Substitutions in a minibinder designed against a VapC family toxin

The target was a type II toxin-antitoxin system VapC family toxin from Pseudorhodoplanes sp.

Target sequence: MRPMAIVDASVALKWFVTEPGSDLAIALLQSQPLAAPDFLLIELRAALWTRVRRNLSSLEDIRRAENEMAGIGIPLRPSSDFVRNAFDIALQLSHPIYDCLYLATALGINDLLVTADQRFLQVASASRYSGQVVALSSIAA

Starting binder sequence: DIERIIREFIEEYLPNYSEELAREIIRLASSGKFSLVDFAFLFREHGVSTETGRAFVRLIRRIRDRQ

Here is the predicted structure of the unmutated complex.
């Protein structure tokens, strides 16, 4: 049985929109238990909205994606459980707290964070948290 | 015509599948509102390989792109 992993919006968005790595993100969901902080729900909608603004998706595609998100199917943890540690991590990394919330969630349940966000991966991998973060491309392949 | 394409995938990539799995794949694909997440959980439940799951995602993507 594979250990649980935390995912962020960069991974979960790939379940609902077609972009590079979507097959890897679905394979990850198929292969092991996943969870996330409930802030994920807001961040996914923000990402859909941004895709409309950037003309990357039609309104029809966005409506379909949002409907599919209603059945996300992974456990969501209260983000409030992890906010204090997320703030400490954000200070340590000089990085916005939103990304650090996912890392704090992974630390809080003693699991890894899987991300496709290359900027955050670079920041976390250069820190004392390097053992807690893995790239989607390295784990789902 | 999605159902025919899905049946061809099942015969090619899931030759030893259970009838139960085949019925669920067809039911979801025919519903008109399905998500790839639903198929990922279904495939996990039935022990389908991740290689086959990735092939299915690519098939669904091609179908959606042609529409």
């Amino acid at each position: 049985m594979r250990p649980m992993a935390i995912v962020d919006a960069s991974v979960a968005l790939k379940w609902f929109v077609t972009e590079p790595g979507s097959d890897l993100a679905i394979a990850l969901l198929q292969s092991q238990p996943l969870a996330a902080p409930d802030f994920l729900l807001i961040e996914l909608r923000a990402a859909l909205w941004t895709r409309v603004r950037r003309n990357l998706s039609s309104l029809e595609d966005i409506r379909r994606a949002e409907n599919e998100m209603a059945g996300i199917g992974i456990p969501l943890r209260p983000s409030s459980d992890f906010v204090r540690n997320a703030f400490d991590i954000a200070l340590q990394l000089s990085h916005p707290i939103y990304d650090c919330l996912y890392l704090a969630t992974a630390l809080g349940i003693n699991d890894l964070l899987v991300t496709a966000d290359q900027r955050f991966l670079q920041v976390a991998s250069a820190s004392r948290y390097s053992g807690q973060v893995v790239a989607l491309s390295s784990i789902a392949a | 015509d999605i159902e025919r394409i899905i049946r061809e995938f099942i015969e090619e990539y899931l030759p030893n599948y259970s009838e139960e799995l085949a019925r669920e794949i067809i039911r979801l694909a025919s519903s008109g509102k399905f998500s790839l997440v639903d198929f990922a959980f279904l495939f996990r439940e039935h022990g389908v390989s991740t290689e086959t799951g990735r092939a299915f995602v690519r098939l669904i993507r091609r179908i959606r792109d042609r529409q």

All structures and binding outcomes below were predicted by computer, and none was measured.

(1) R44M/R61M was predicted to bind more weakly than the starting design. Binder Arg44, in helix 3, had contacted target Gln30 and Gln32, hydrogen-bonding to the latter's backbone, while Arg61, in helix 4, lay against target Thr18. Methionine cannot donate that bond, a possible cause, although the variant could not be placed reliably.

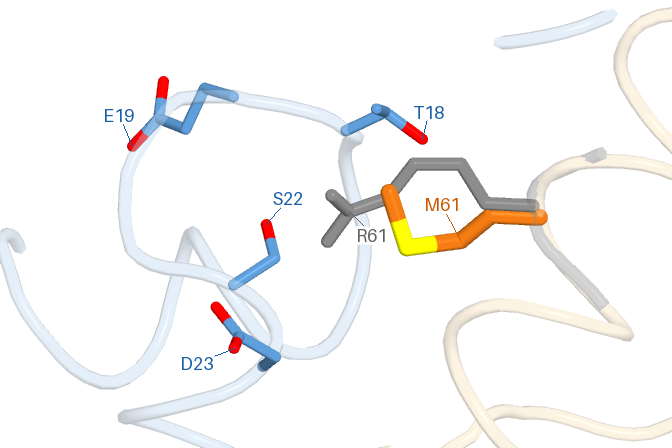
R61M overlaid on the earlier pose near target Thr18, with the old side chain gray, the new one orange and target residues blue. Dashes in these pictures mark polar contacts in a single prediction; the text counts only contacts that most of the models share.

(2) I2T/F41Y was predicted to be neutral and was not adopted. Binder position 2, in helix 1, stayed off the interface. In helix 3, Phe41 had rested on target Leu29 and Gly73, whereas Tyr41 found no steady partner, and binder Thr50 lost target Ser31. These losses had no evident cost.

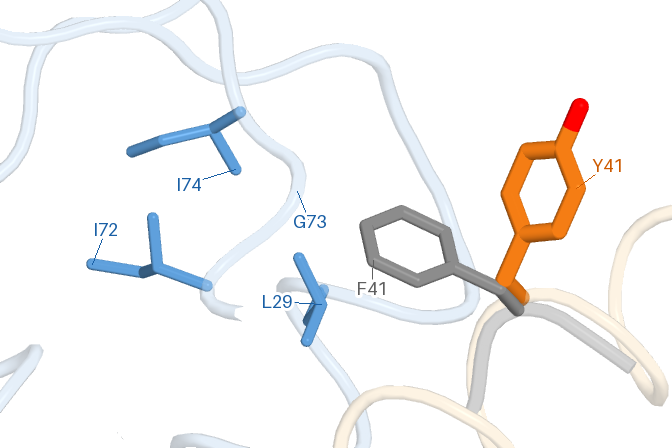
F41Y beside target Leu29, Ile72 and Gly73.

(3) With R44Y/R54D, the modelled interaction became much weaker. Besides replacing Arg44, the variant removed the salt bridge from binder Arg54, in helix 4, to target Asp23. An aspartate there would plausibly repel Asp23, but no dependable pose emerged to show this.

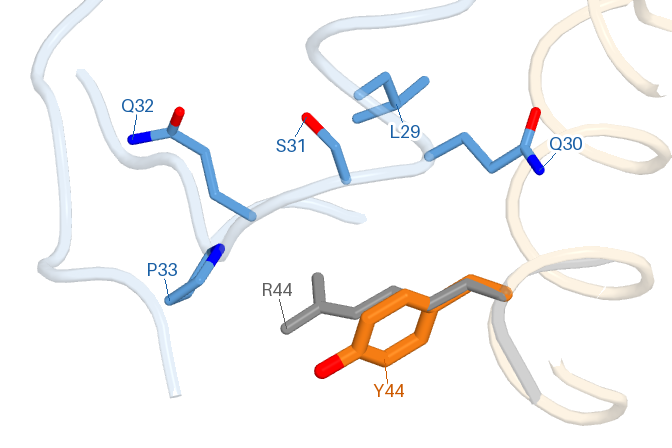
R44Y overlaid on the earlier pose near target Gln30 and Gln32.

(4) V37R/F41W/F43Y, all in helix 3, was predicted to be strongly deleterious. Binder Val37 had nestled against target Trp15, Phe16 and Leu29, with Phe41 on Leu29 and Gly73, and Phe43 on Gln30. The new arrangement was unresolved. A charge in the hydrophobic patch may have been costly, as may the larger rings.

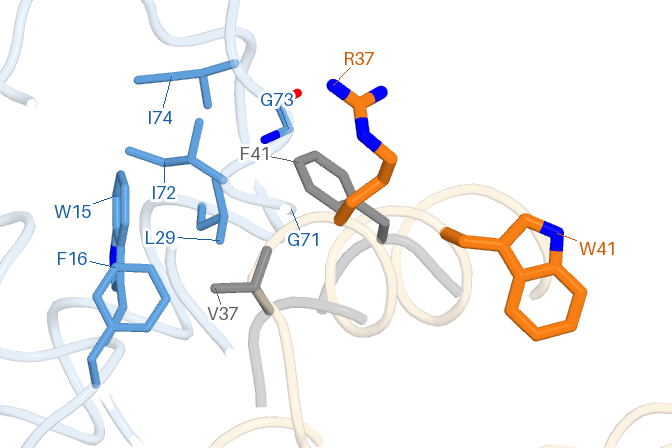
V37R and F41W overlaid on the earlier pose near target Trp15, Phe16 and Leu29.

(5) S49T/V57I/R64Q was predicted to bind more weakly. Binder Ser49, in the loop before helix 4, had hydrogen-bonded through its backbone to target Gln30. In helix 4, Val57 had touched target Asp23 and Ile26, and Arg64 had paired with target Glu68 despite lying near the target's own Arg64. Glutamine removed both attraction and repulsion, but with placement uncertain, the cause remained open.

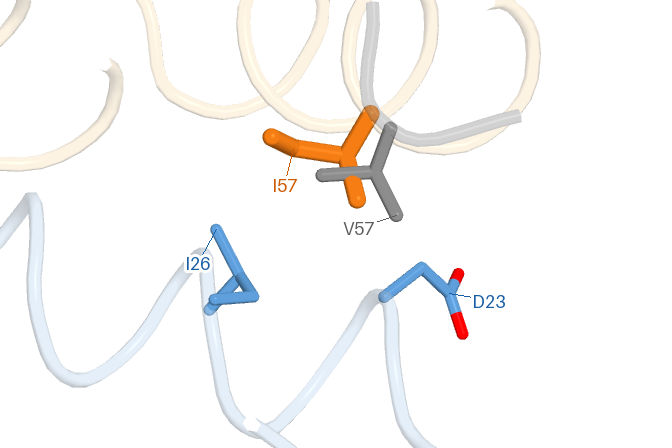
V57I beside target Asp23 and Ile26.

(6) V37A/F43L weakened the modelled interaction greatly and left no well-defined complex. Both substitutions shrank nonpolar side chains, probably reducing coverage of target Trp15, Phe16 and Leu29 at binder position 37, and of Gln30 at position 43.

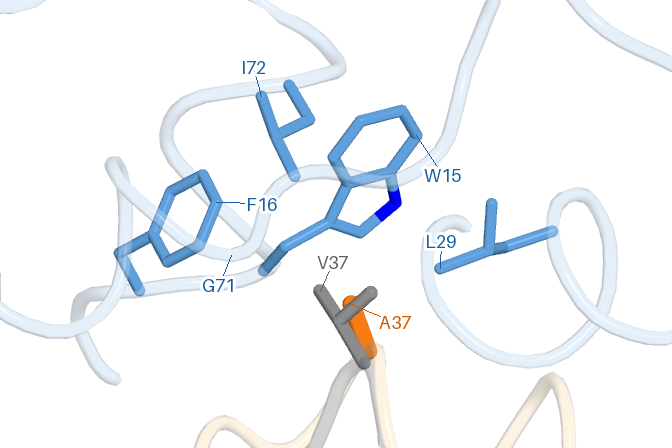
V37A beside target Trp15, Phe16 and Leu29.

(7) S35H/V37Y/F41S was predicted to be neutral and was set aside. The binder shifted: loop residue 35 left target Glu68 and only grazed Gly71, Ser41 made no lasting contact, and the Arg54 salt bridge disappeared. Tyr37 reached target Leu29, Gly73, Ile74 and Pro75, while binder Leu36 moved from Ile26 to Trp15 and Leu29. This repacking may have offset the losses.

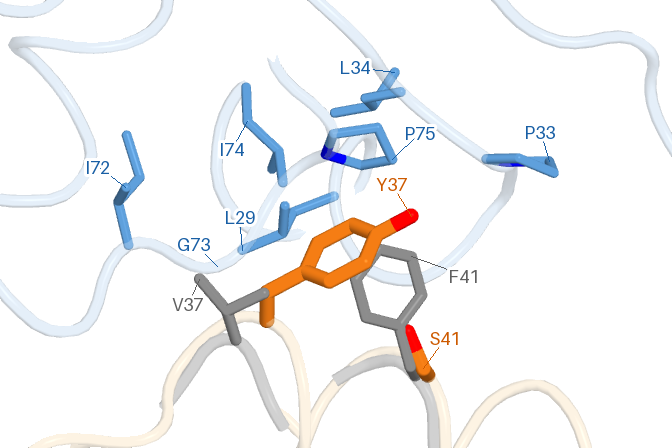
V37Y and F41S near target Leu29, Gly73, Ile74 and Pro75, with the old binder overlaid on the new pose.

(8) V48Q/S49T/R54N was predicted to bind far more weakly. The backbones of binder loop residues Val48 and Ser49 had both hydrogen-bonded to target Gln30, and neutral Asn54 could not replace the salt bridge to Asp23. A disturbed loop or the lost charge could be responsible, but the binder's position was indeterminate.

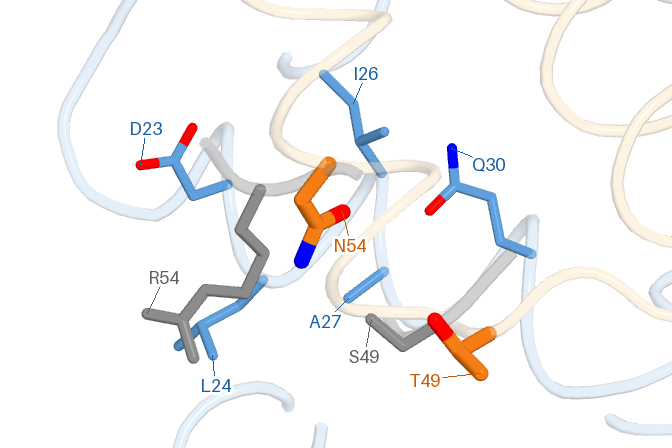
R54N and S49T near target Asp23, Ala27 and Gln30.

(9) For V48S/S49Y/T50N, the modelled interaction was also much weaker, without a trustworthy pose. The substitutions covered the same loop and binder Thr50, which had touched target Ser31 from helix 4. Side chains influence backbone shape, so they may have misaligned the bonds to Gln30.

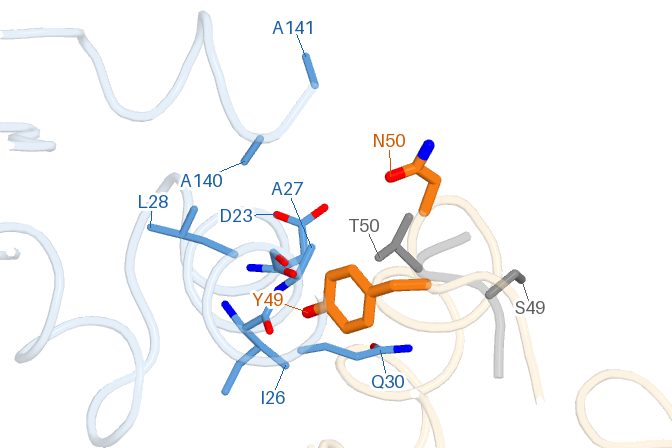
S49Y and T50N overlaid on the earlier pose near target Ala27 and Gln30.

(10) R44M/R61E was predicted to be strongly deleterious, and its binding mode was unclear. It differed from the less damaging variant 1 only at binder position 61. Glutamate therefore seemed less suitable than methionine beside target Thr18, perhaps because the target's Glu19 and Asp23 make that region acidic.

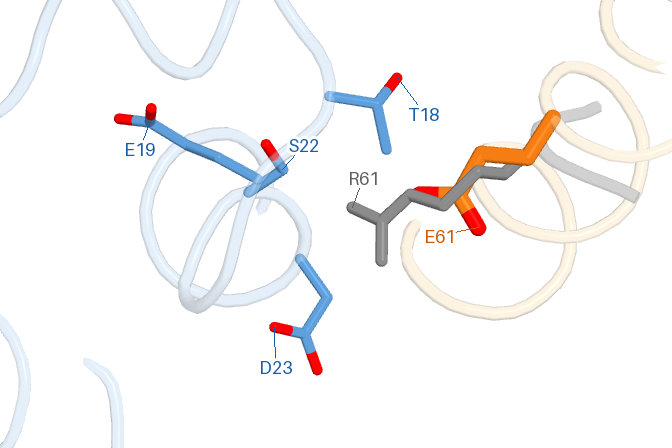
R61E near target Thr18, Glu19 and Asp23.

(11) K33H/F41Y/R61I was predicted to bind more tightly and became the working design. Binder loop residue 33 had no steady contact before or after, and nonpolar Ile61 preserved the contact with target Thr18. Tyr41 kept Leu29 and Gly73 and added a hydrogen bond to the target Ile72 backbone. That bond may have helped, but the same tyrosine had not formed it in variant 2, so context evidently mattered.

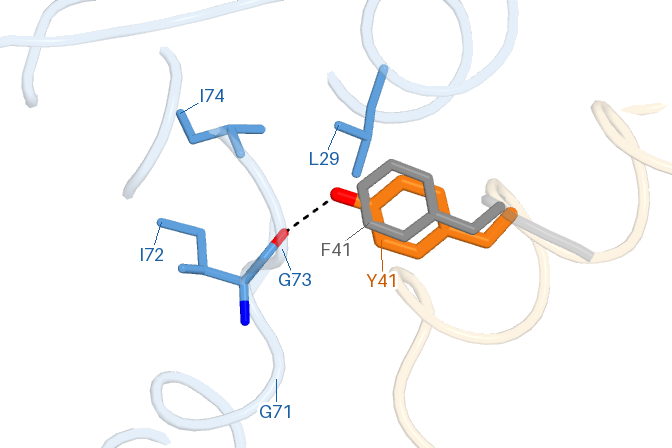
F41Y beside target Leu29, Ile72 and Gly73.

(12) T50V/V57T strengthened the modelled interaction, and both substitutions were carried forward. Binder Val50 touched target Ala27 as well as Ser31, while Thr57 retained Asp23 and Ile26. Arg54 lost its packing against Asp23 but kept the salt bridge. These nearly shape-preserving exchanges plausibly matched polarity better, placing a methyl near alanine and a hydroxyl near aspartate.

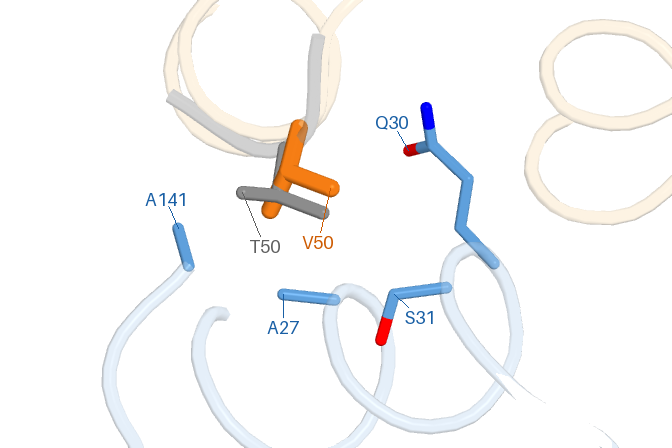
T50V beside target Ala27 and Ser31.

(13) E3L/F34P was predicted to be beneficial and entered the working design. Binder position 3, in helix 1, remained off the interface, and loop residue 34 lost its marginal contact with target Glu68. Binder His33 now met target Arg64, and Arg54 traded packing on Ala27 for Asp23. Binder Arg64 lost both its Glu68 salt bridge and its like-charge neighbor. Proline may have stiffened the loop favorably, although its effect was not isolated.

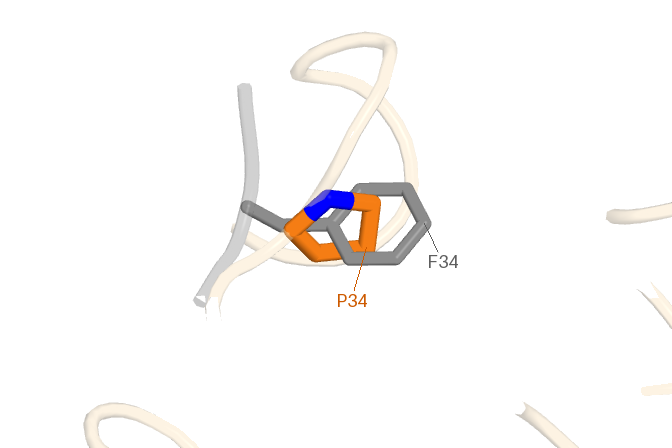
F34P, with no target residue close enough to be drawn.

(14) G32P/H46L was predicted to bind far more weakly than the working design. Neither binder position, in the loop and helix 3 respectively, held a steady target contact before or after, so contacts did not explain the result. Proline may have excluded a backbone conformation available to glycine.

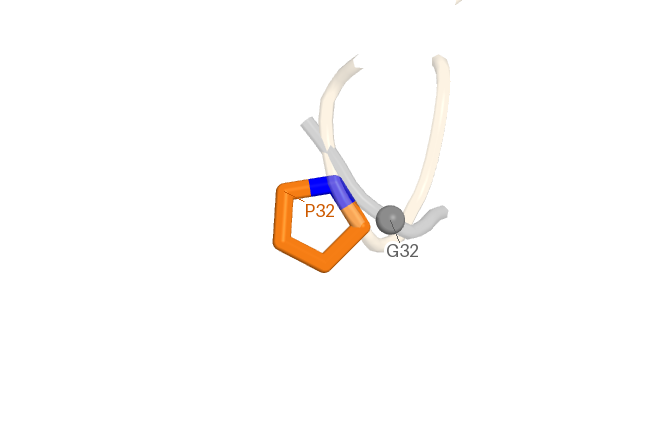
G32P, with no target residue near enough to be shown.

(15) I5Q/E19P/D65E left the modelled interaction essentially unchanged and was not retained. These binder positions, in helices 1, 2 and 4, had no persistent target partners in either design, consistent with the neutral outcome.

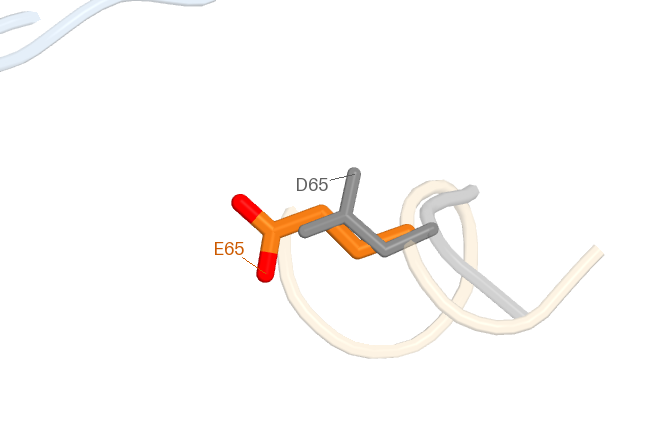
D65E, with no target residue within drawing range.

(16) G32P/H33V/Y41F was predicted to be deleterious. Binder Pro32 made no steady contact, and Val33 still touched target Arg64. Phe41 lay on Leu29 and Gly73 rather than Leu29 and Ile72 and, lacking a hydroxyl, lost the hydrogen bond to Ile72. Either that loss or the proline shared with variant 14 could have contributed.

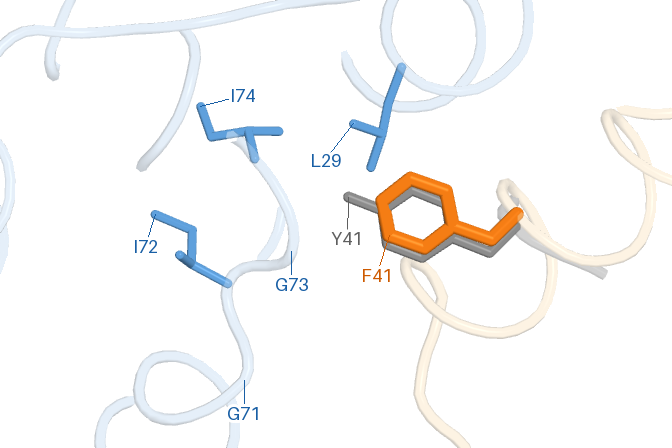
Y41F beside target Leu29, Ile72 and Gly73.

The best design was variant 13, carrying E3L/K33H/F34P/F41Y/T50V/V57T/R61I. It had a confidently modelled interface and was predicted to bind far more tightly than the starting design.

Final binder sequence: DILRIIREFIEEYLPNYSEELAREIIRLASSGHPSLVDFAYLFREHGVSVETGRAFTRLIIRIRDRQ

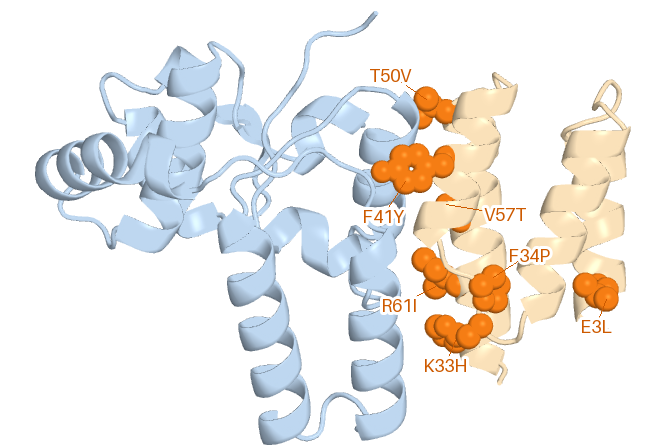
The final complex, with the target pale blue, the binder pale orange and side chains differing from the start as orange spheres.

Because substitutions were always combined, the preferences at individual positions remain inferences. The predictions favored hydrophobic coverage of target Trp15, Phe16, Ile26 and Leu29 by binder Leu36, Val37 and Ala40, with Tyr41 adding a hydrogen bond to the Ile72 backbone. They favored surrounding target Gln30 with binder Phe43, Arg44 and the backbones of Val48 and Ser49; Arg44 also bonded to the target backbone, finally at Leu29. Along helix 4, they favored positive Arg54 and Arg58 and small, polar Thr57 near target Asp23, with nonpolar Val50 against Ala27 and Ser31 and Ile61 against Thr18. In the loop before helix 3, the favored design had His33 on target Arg64 and Ser35 on Glu68, with Pro34 between them. The predictions disfavored variants that replaced binder Arg44, Ser49 or Arg54, put arginine or alanine at 37, placed an acid at 54 or 61, or introduced proline at 32.